# Refining a minibinder against a HicB family protein

The surface this binder covers combines the edge of a small sheet, a neighboring helix and loops, and an acidic patch. It belongs to a HicB family protein from Methylobacteriaceae, annotated as a predicted nuclease of the RNase H fold. The binder has 75 residues and meets the target with its first and third helices.

Target sequence (possibly a single domain): MQGYIAIIQPPDSSGEYAVVFPDVPGCASCGETFASAVEAGREALSLHLGSMRADGEALPVARSYETILADPDWAEERQGATLQLITPRALTGERVRVNITIDKGLLRQADEAAQARGLTRSGLIEDALAATIGA

Starting binder: MEEEIKKRRRKRFQEMLHDTIDRVHKLVKRFGDDEELKELLEELKELLKKGNESDYAKIIKLYKKFMEHVRELLQ

Computed backbone of the complex, before any changes:
């Protein structure tokens, strides 16, 4: 999957990090922590690009870190910010049923974590697998 | 110097808002019967009419909320 450079801005009066993508106009997200902003940004990017593909649009050209770092049009947004390469999830949207055996106590903890994050059990498991394999 | 910065911020704000609304509009067409997506689109359009750059964080939050709902519809 082609990754895109994100500009991750420190919290302002809103208390949240903002995430914008210079090469994907109109795509943005935010989060209460740096990590949650990165993950929310990846989700927004994945859905935004998926919508473009579904409409038959060519995906935007992804410029390099060095090119975006030097782009005067983004100088103000870069102040105090982190530039990070974010790769969209390669989700097909197709789900398959699997049977697994997991430690009962661990699964209970996973369900509690999923609920705290507003995720289903399956959603938490998918996120953990993606993070572990670098997807 | 401050006037030029304000001018750049206003331009960036308007470009982002226009591009975000365009993407949202295309998604609303694809999920055409979903009332929550339509309500979010109208809220974004109202922010466009105002043109108030102080609403930048609100636009980002609305887009995030929009995409969370799209994800639910795809599940």
């Amino acid at each position: 999957m082609q990754g895109y450079i994100a500009i991750i801005q420190p919290p302002d009066s809103s208390g949240e990090y903002a995430v914008v993508f210079p090469d994907v106009p109109g795509c943005a997200s935010c989060g209460e922590t740096f990590a949650s902003a990165v993950e929310a940004g990846r989700e927004a990017l994945s859905l935004h690009l998926g919508s473009m593909r579904a409409d038959g649009e060519a995906l935007p050209v992804a410029r390099s870190y060095e090119t975006i770092l030097a782009d005067p049009d983004w100088a103000e947004e870069r102040q105090g910010a982190t530039l990070q390469l974010i790769t969209p999830r390669a989700l097909t949207g197709e789900r398959v049923r699997v049977n697994i055996t997991i430690d009962k106590g661990l699964l209970r903890q996973a369900d509690e974590a999923a609920q705290a994050r507003g995720l289903t059990r399956s959603g938490l498991i998918e996120d953990a697998l993606a993070a572990t394999i670098g997807a | 110097m401050e006037e030029e910065i304000k001018k750049r911020r206003r331009k960036r704000f308007q470009e982002m808002l226009h591009d975000t609304i365009d993407r949202v509009h295309k998604l609303v067409k694809r999920f055409g019967d979903d009332e929550e997506l339509k309500e979010l689109l109208e809220e974004l359009k109202e922010l466009l009419k105002k043109g108030n750059e102080s609403d930048y964080a609100k636009i980002i939050k609305l887009y995030k909320k929009f995409m969370e709902h799209v994800r639910e519809l795809l599940q």

All structures and effects here come from comparing computed models, and none is measured. Each step edits the current lead, meaning the best design so far, beginning with the starting binder.

## The third helix and its target partners

Step 1 tests L27I/M67Y, and this variant is predicted to engage the target far less strongly than the current lead. The binder's I27 rests against target S51, as leucine did. Binder M67 lies against L47 and H48 on the target helix, and tyrosine keeps both, reaches A44 and hydrogen-bonds to H48. Meanwhile, binder I60 loses target A28. A rigid ring may fit less well than flexible methionine, though L27I could also contribute.

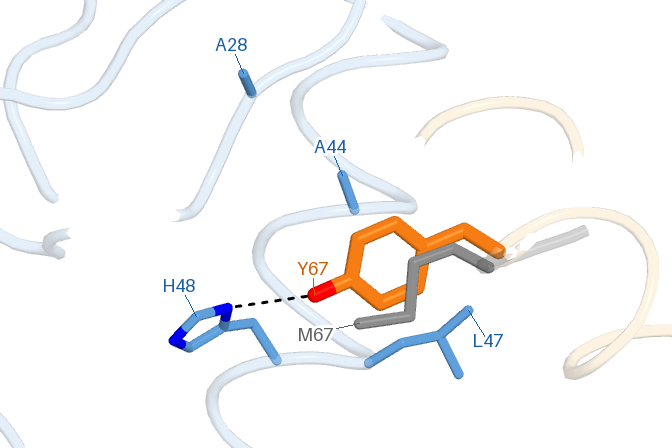
M67Y near target A28, A44, L47 and H48, with the old side chain gray, the new one orange and target residues blue. Throughout, dashed lines are the polar contacts of just the one model drawn; the text goes by what most predictions agree on, which may be fewer bonds.

Step 2 brings I5Y/M67D, which, per the model, probably impairs recognition severely. Binder I5 starts out against target E76, but the variant has no reliable placement from which to read new contacts. Aspartate at 67 would put a short, charged group beside the target's hydrophobic L47, a plausible penalty.

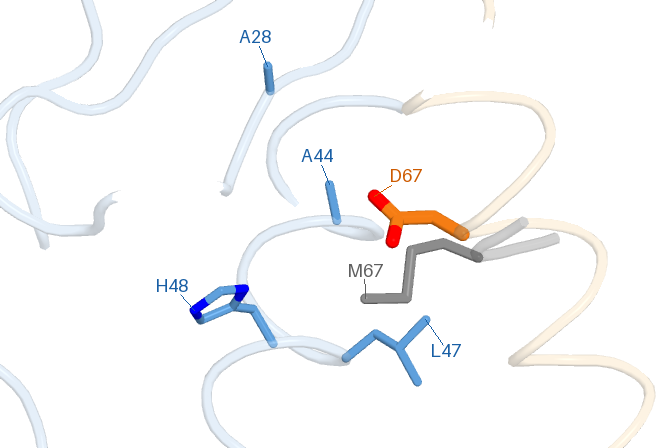
M67D with target A28, A44, L47 and H48.

Step 3 is I5R/K64L, a pair that appears to strongly disfavor predicted binding. The binder's R5 touches target E76, as isoleucine did. Binder K64 donates a hydrogen bond to the backbone of target C30, which the leucine side chain cannot do, and L64 settles against S29 and A44 instead. Binder E68 also ends up near the like-charged target E43. The lost bond and this repulsion may both matter.

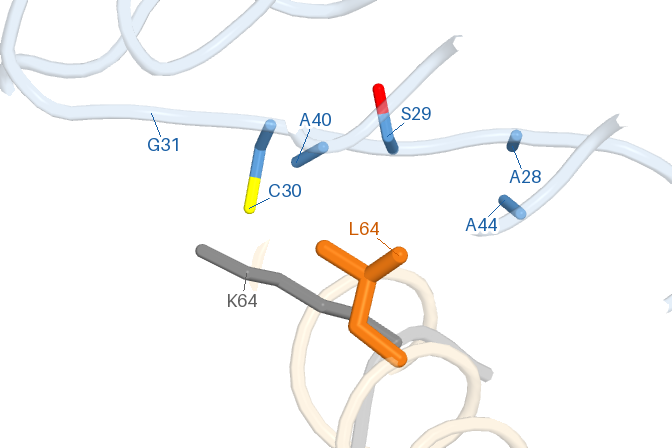
K64L with target S29, C30, A40 and A44.

Step 4 introduces R8D/Y63I, and modelled binding probably deteriorates sharply. Binder R8 has no lasting target contact, whereas Y63 lies against target C27 and hydrogen-bonds to H48. The variant cannot be placed with confidence. Isoleucine lacks tyrosine's reach and hydroxyl, and aspartate adds negative charge near an acidic part of the target, so either edit could be responsible.

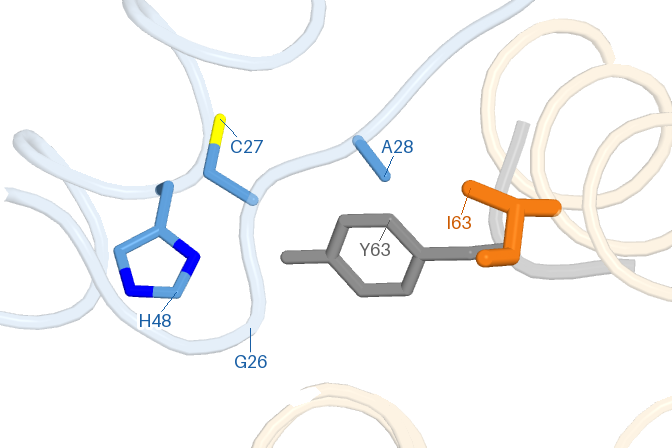
Y63I with target G26, C27, A28 and H48.

Step 5 is R30E/I60L, and its predicted binding outlook is strongly negative. Binder R30 leans on target A54, while glutamate only grazes S51 and A54, in a region close to the acidic D55. Binder I60 covers target strand residues A28, S29 and C30, but leucine shifts to A18 and C30. Both the charge reversal and the altered branching are plausible costs.

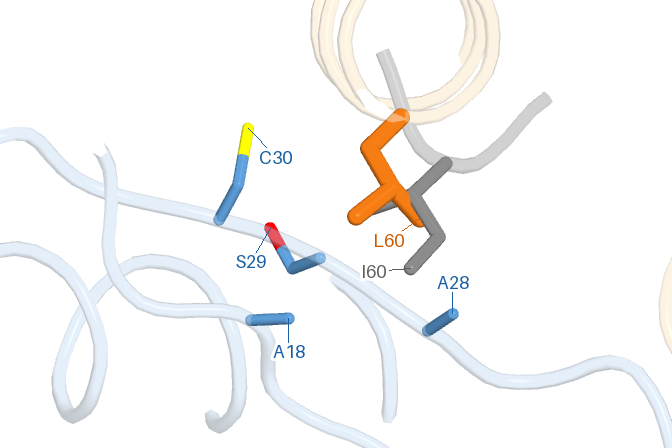
I60L with target A18, A28, S29 and C30.

## The first helix and nearby positions

Step 6 makes R9Q/R12M, and the computed complex is likely about as tight as with the current lead. Binder R9 only brushes target E76, and glutamine makes no stable contact. Methionine at 12 keeps arginine's contact with target W74 but gives up a hydrogen bond to the D73 backbone and a salt bridge to E77. Binder R30 gains bonds to target A54 and D55, which may compensate. The edits are not kept.

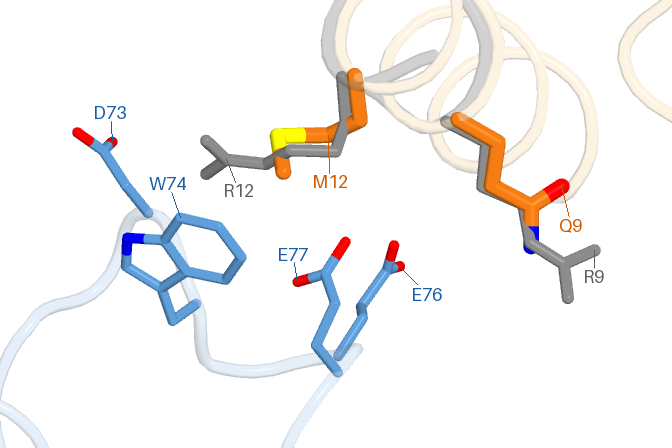
R9Q and R12M with target D73, W74, E76 and E77.

Step 7 tests D19L/K64L, a variant predicted to engage the target far more weakly than the current lead. Binder D19 normally sits against target P25, and K64 bonds to the C30 backbone. No dependable arrangement emerges for the two leucines. Both K64L variants fare badly, which suggests that lysine matters, although neither isolates it.

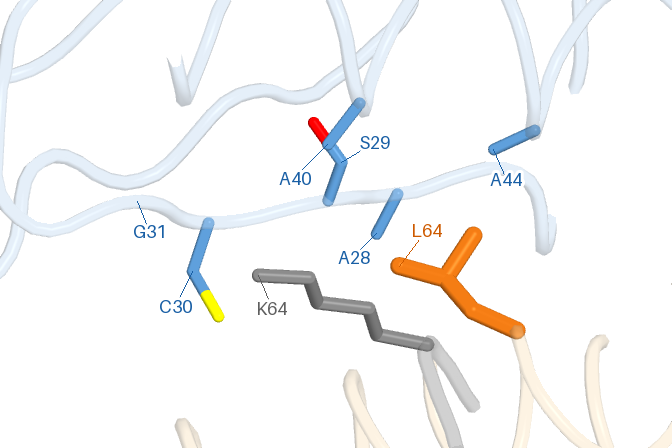
K64L with target A28, S29, C30 and G31.

Step 8 brings V24A/I59T, which, per the model, probably enhances recognition. Neither binder position has a sustained target contact before or after. Elsewhere, binder Y56 gains a hydrogen bond to target Q9 and K64 settles against C30, while Y63 loses its contact with C27. The smaller side chains may let the helices seat differently, but direct contacts do not explain the gain. This variant becomes the current lead.

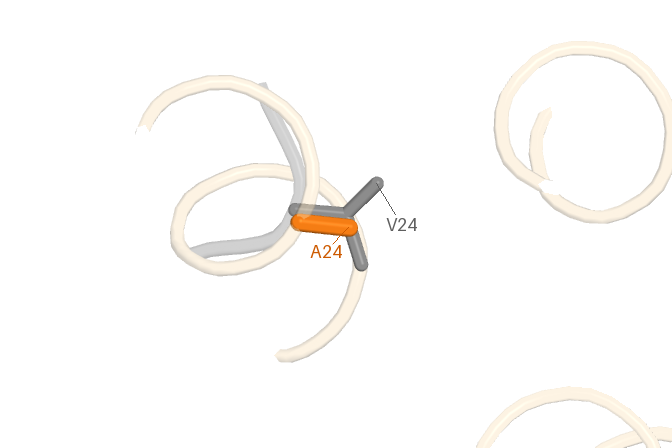
V24A, with no target residue close enough to be drawn.

Step 9 is T20G/M67Y, and together these appear to weigh heavily against predicted binding. Binder T20 both touches target G26 and hydrogen-bonds to its backbone, whereas glycine offers only a backbone-to-backbone bond and tends to destabilize helices. At 67, tyrosine keeps target L47 but loses H48. The binder's I60 also slips off target A28, and R9 loses a salt bridge to E76, suggesting a wider disturbance.

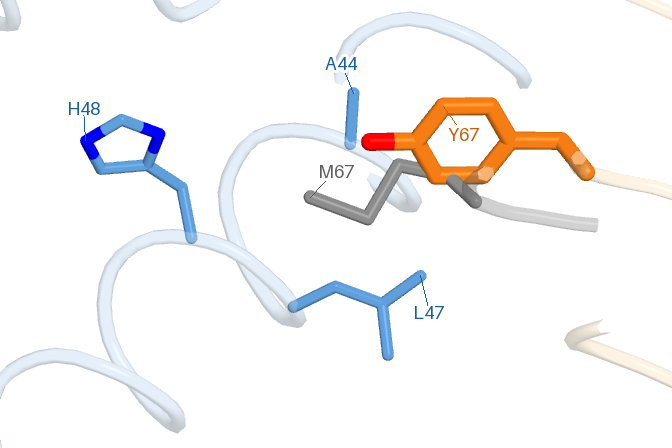
M67Y with target A44, L47 and H48.

Step 10 introduces R12K/M16N, and modelled binding probably improves. The binder's K12 retains arginine's contacts with target D73, W74 and E77. Binder M16 only skims target G26, but asparagine hydrogen-bonds to its backbone, and binder M67 now also reaches target A44. A short amide suits an exposed loop backbone, so the new bond is an attractive explanation, though lysine may share the credit. Both edits join the current lead.

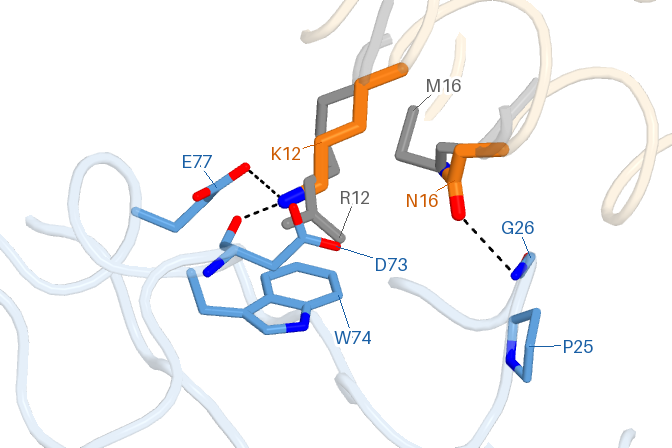
R12K and M16N with target P25, G26, D73, W74 and E77.

## Around the acidic patch

Step 11 is I5V/H69R, and its predicted binding outlook is likely neutral. In the current lead, neither binder position holds a persistent target contact, and the new side chains make none either. Trimming one and adding charge to the other presumably changes little at the interface. The current lead stays as it is.

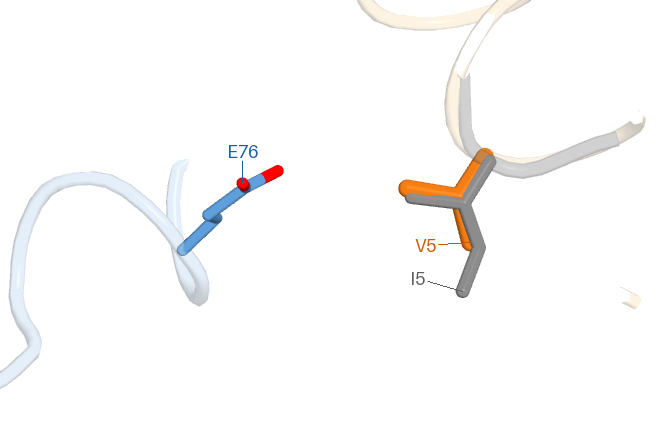
I5V with target E76.

Step 12 makes I5V/K12R, and the computed complex is likely looser than with the current lead. The binder's V5 just grazes target E76, and R12 preserves lysine's contacts with D73, W74 and E77. Farther away, binder M67 loses target A44 and V70 loses L47. Because I5V was tolerated in step 11, suspicion falls on arginine, although its local contacts reveal no defect.

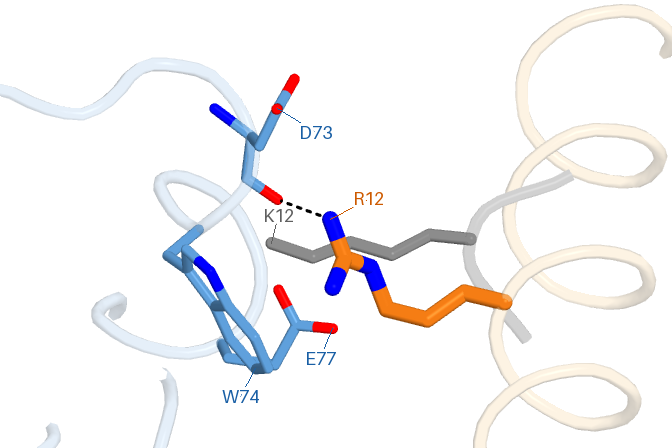
K12R with target D73, W74 and E77.

## The target's sheet edge and adjoining helix

Step 13 tests K12R/I60F, a variant predicted to engage the target much less strongly than the current lead. The binder's R12 again holds the contacts that lysine made. Phenylalanine at 60 keeps target A28 and C30, leaves S29 and extends to A18 and V20, while binder R9 loses its salt bridge to E76. The ring touches more of the sheet, but its bulk may shift the binder.

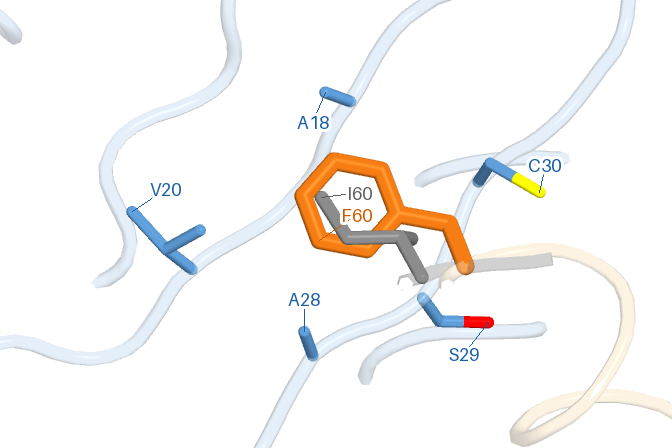
I60F with target A18, V20, A28, S29 and C30.

Step 14 brings I60F/M67Y, which, per the model, probably does serious harm to recognition. The binder's F60 spreads over the same sheet residues as in step 13, and Y67 touches target A44 and L47 while hydrogen-bonding to H48 and the G26 backbone. However, several established links vanish: binder Y63 to target H48, K64 to the C30 backbone, and K12 to E77. The rings seem to gain contacts at the expense of existing ones.

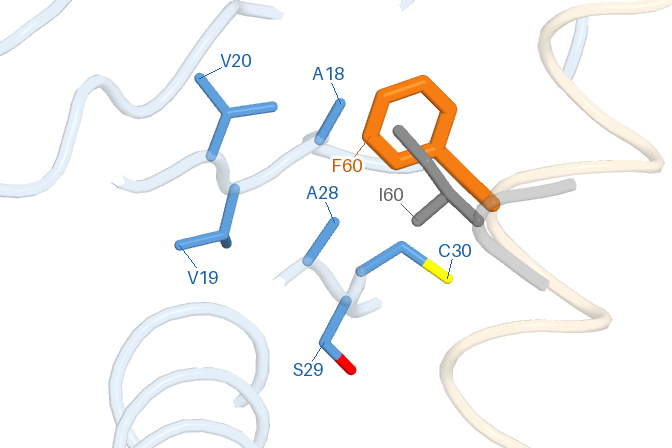
I60F with target A18, V19, V20, A28, S29 and C30.

Step 15 is T20A/M67Y, a combination that appears to strongly disfavor predicted binding. The binder's A20 still touches target G26 but has no hydroxyl for threonine's hydrogen bond. Y67 keeps methionine's neighbors and bonds to target H48. Binder R8 picks up a salt bridge to target E76, yet R9 and K12 lose theirs and I60 leaves A28. Alanine favors helices, so glycine's flexibility cannot be a shared explanation for this result and step 9.

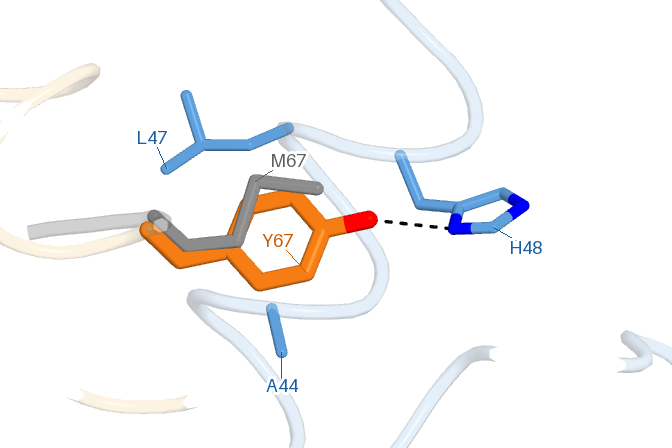
M67Y with target A44, L47 and H48.

Step 16 introduces K61R/M67Y, and modelled binding probably deteriorates greatly. Binder K61 makes only glancing contact with target E16 and C30, whereas arginine forms a salt bridge with E16. Y67 touches target A44 and L47 but loses H48. Tyrosine is never tested alone, but every variant carrying it fares far worse, even beside this seemingly favorable partner. That points to a poor fit at 67.

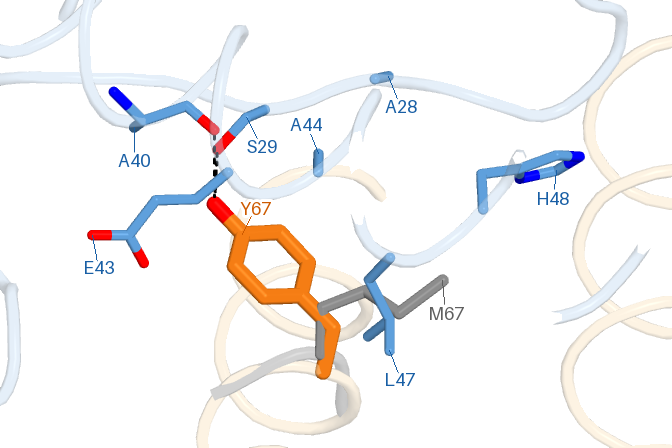
M67Y with target A28, E43, A44, L47 and H48.

## What the target wants from a binder

The best design is the lead from step 10, carrying R12K/M16N/V24A/I59T. It is predicted to bind far better than the starting binder, and its interface is modelled with confidence.

Final binder: MEEEIKKRRRKKFQENLHDTIDRAHKLVKRFGDDEELKELLEELKELLKKGNESDYAKTIKLYKKFMEHVRELLQ

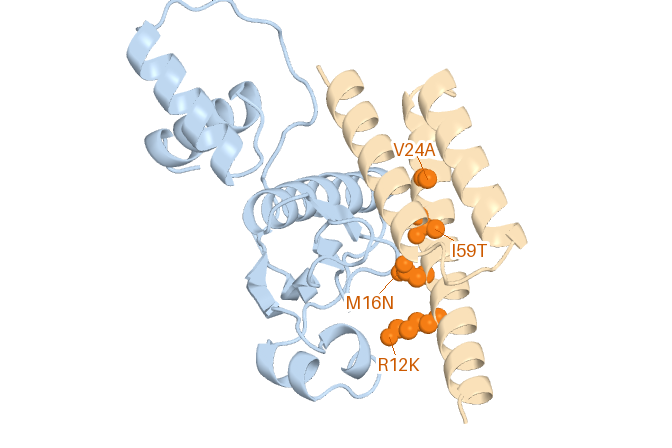
The final complex, with the target pale blue, the binder pale orange and side chains that differ from the start as orange spheres.

On the binder's first helix, the predictions favor positive side chains facing the target's acids: R9 at E76, K12 at E77, R23 at D55 and E57, and K26 at E57. R23 and K26 are never edited, so their importance is inferred from contacts alone, and step 6 shows some tolerance at 9 and 12. Small polar residues, N16 and T20, suit the backbone of target G26.

On the third helix, the predictions favor aliphatic side chains of moderate size, with I60 against target A28 to C30 and flexible M67 against A44, L47 and H48. Around them, binder Y63 bonds to target H48, K64 to the C30 backbone, and R71 to E43. Off the interface, the smaller A24 and T59 are favored as a pair.

Since every edit comes with a partner, the cautions are inferences. The predictions argue against aromatic rings at binder positions 60 and 67, leucine at 60, acids at 30 or 67, and removing the hydrogen-bonding groups at 20, 63 and 64. They favor new contacts that leave the existing ones in place.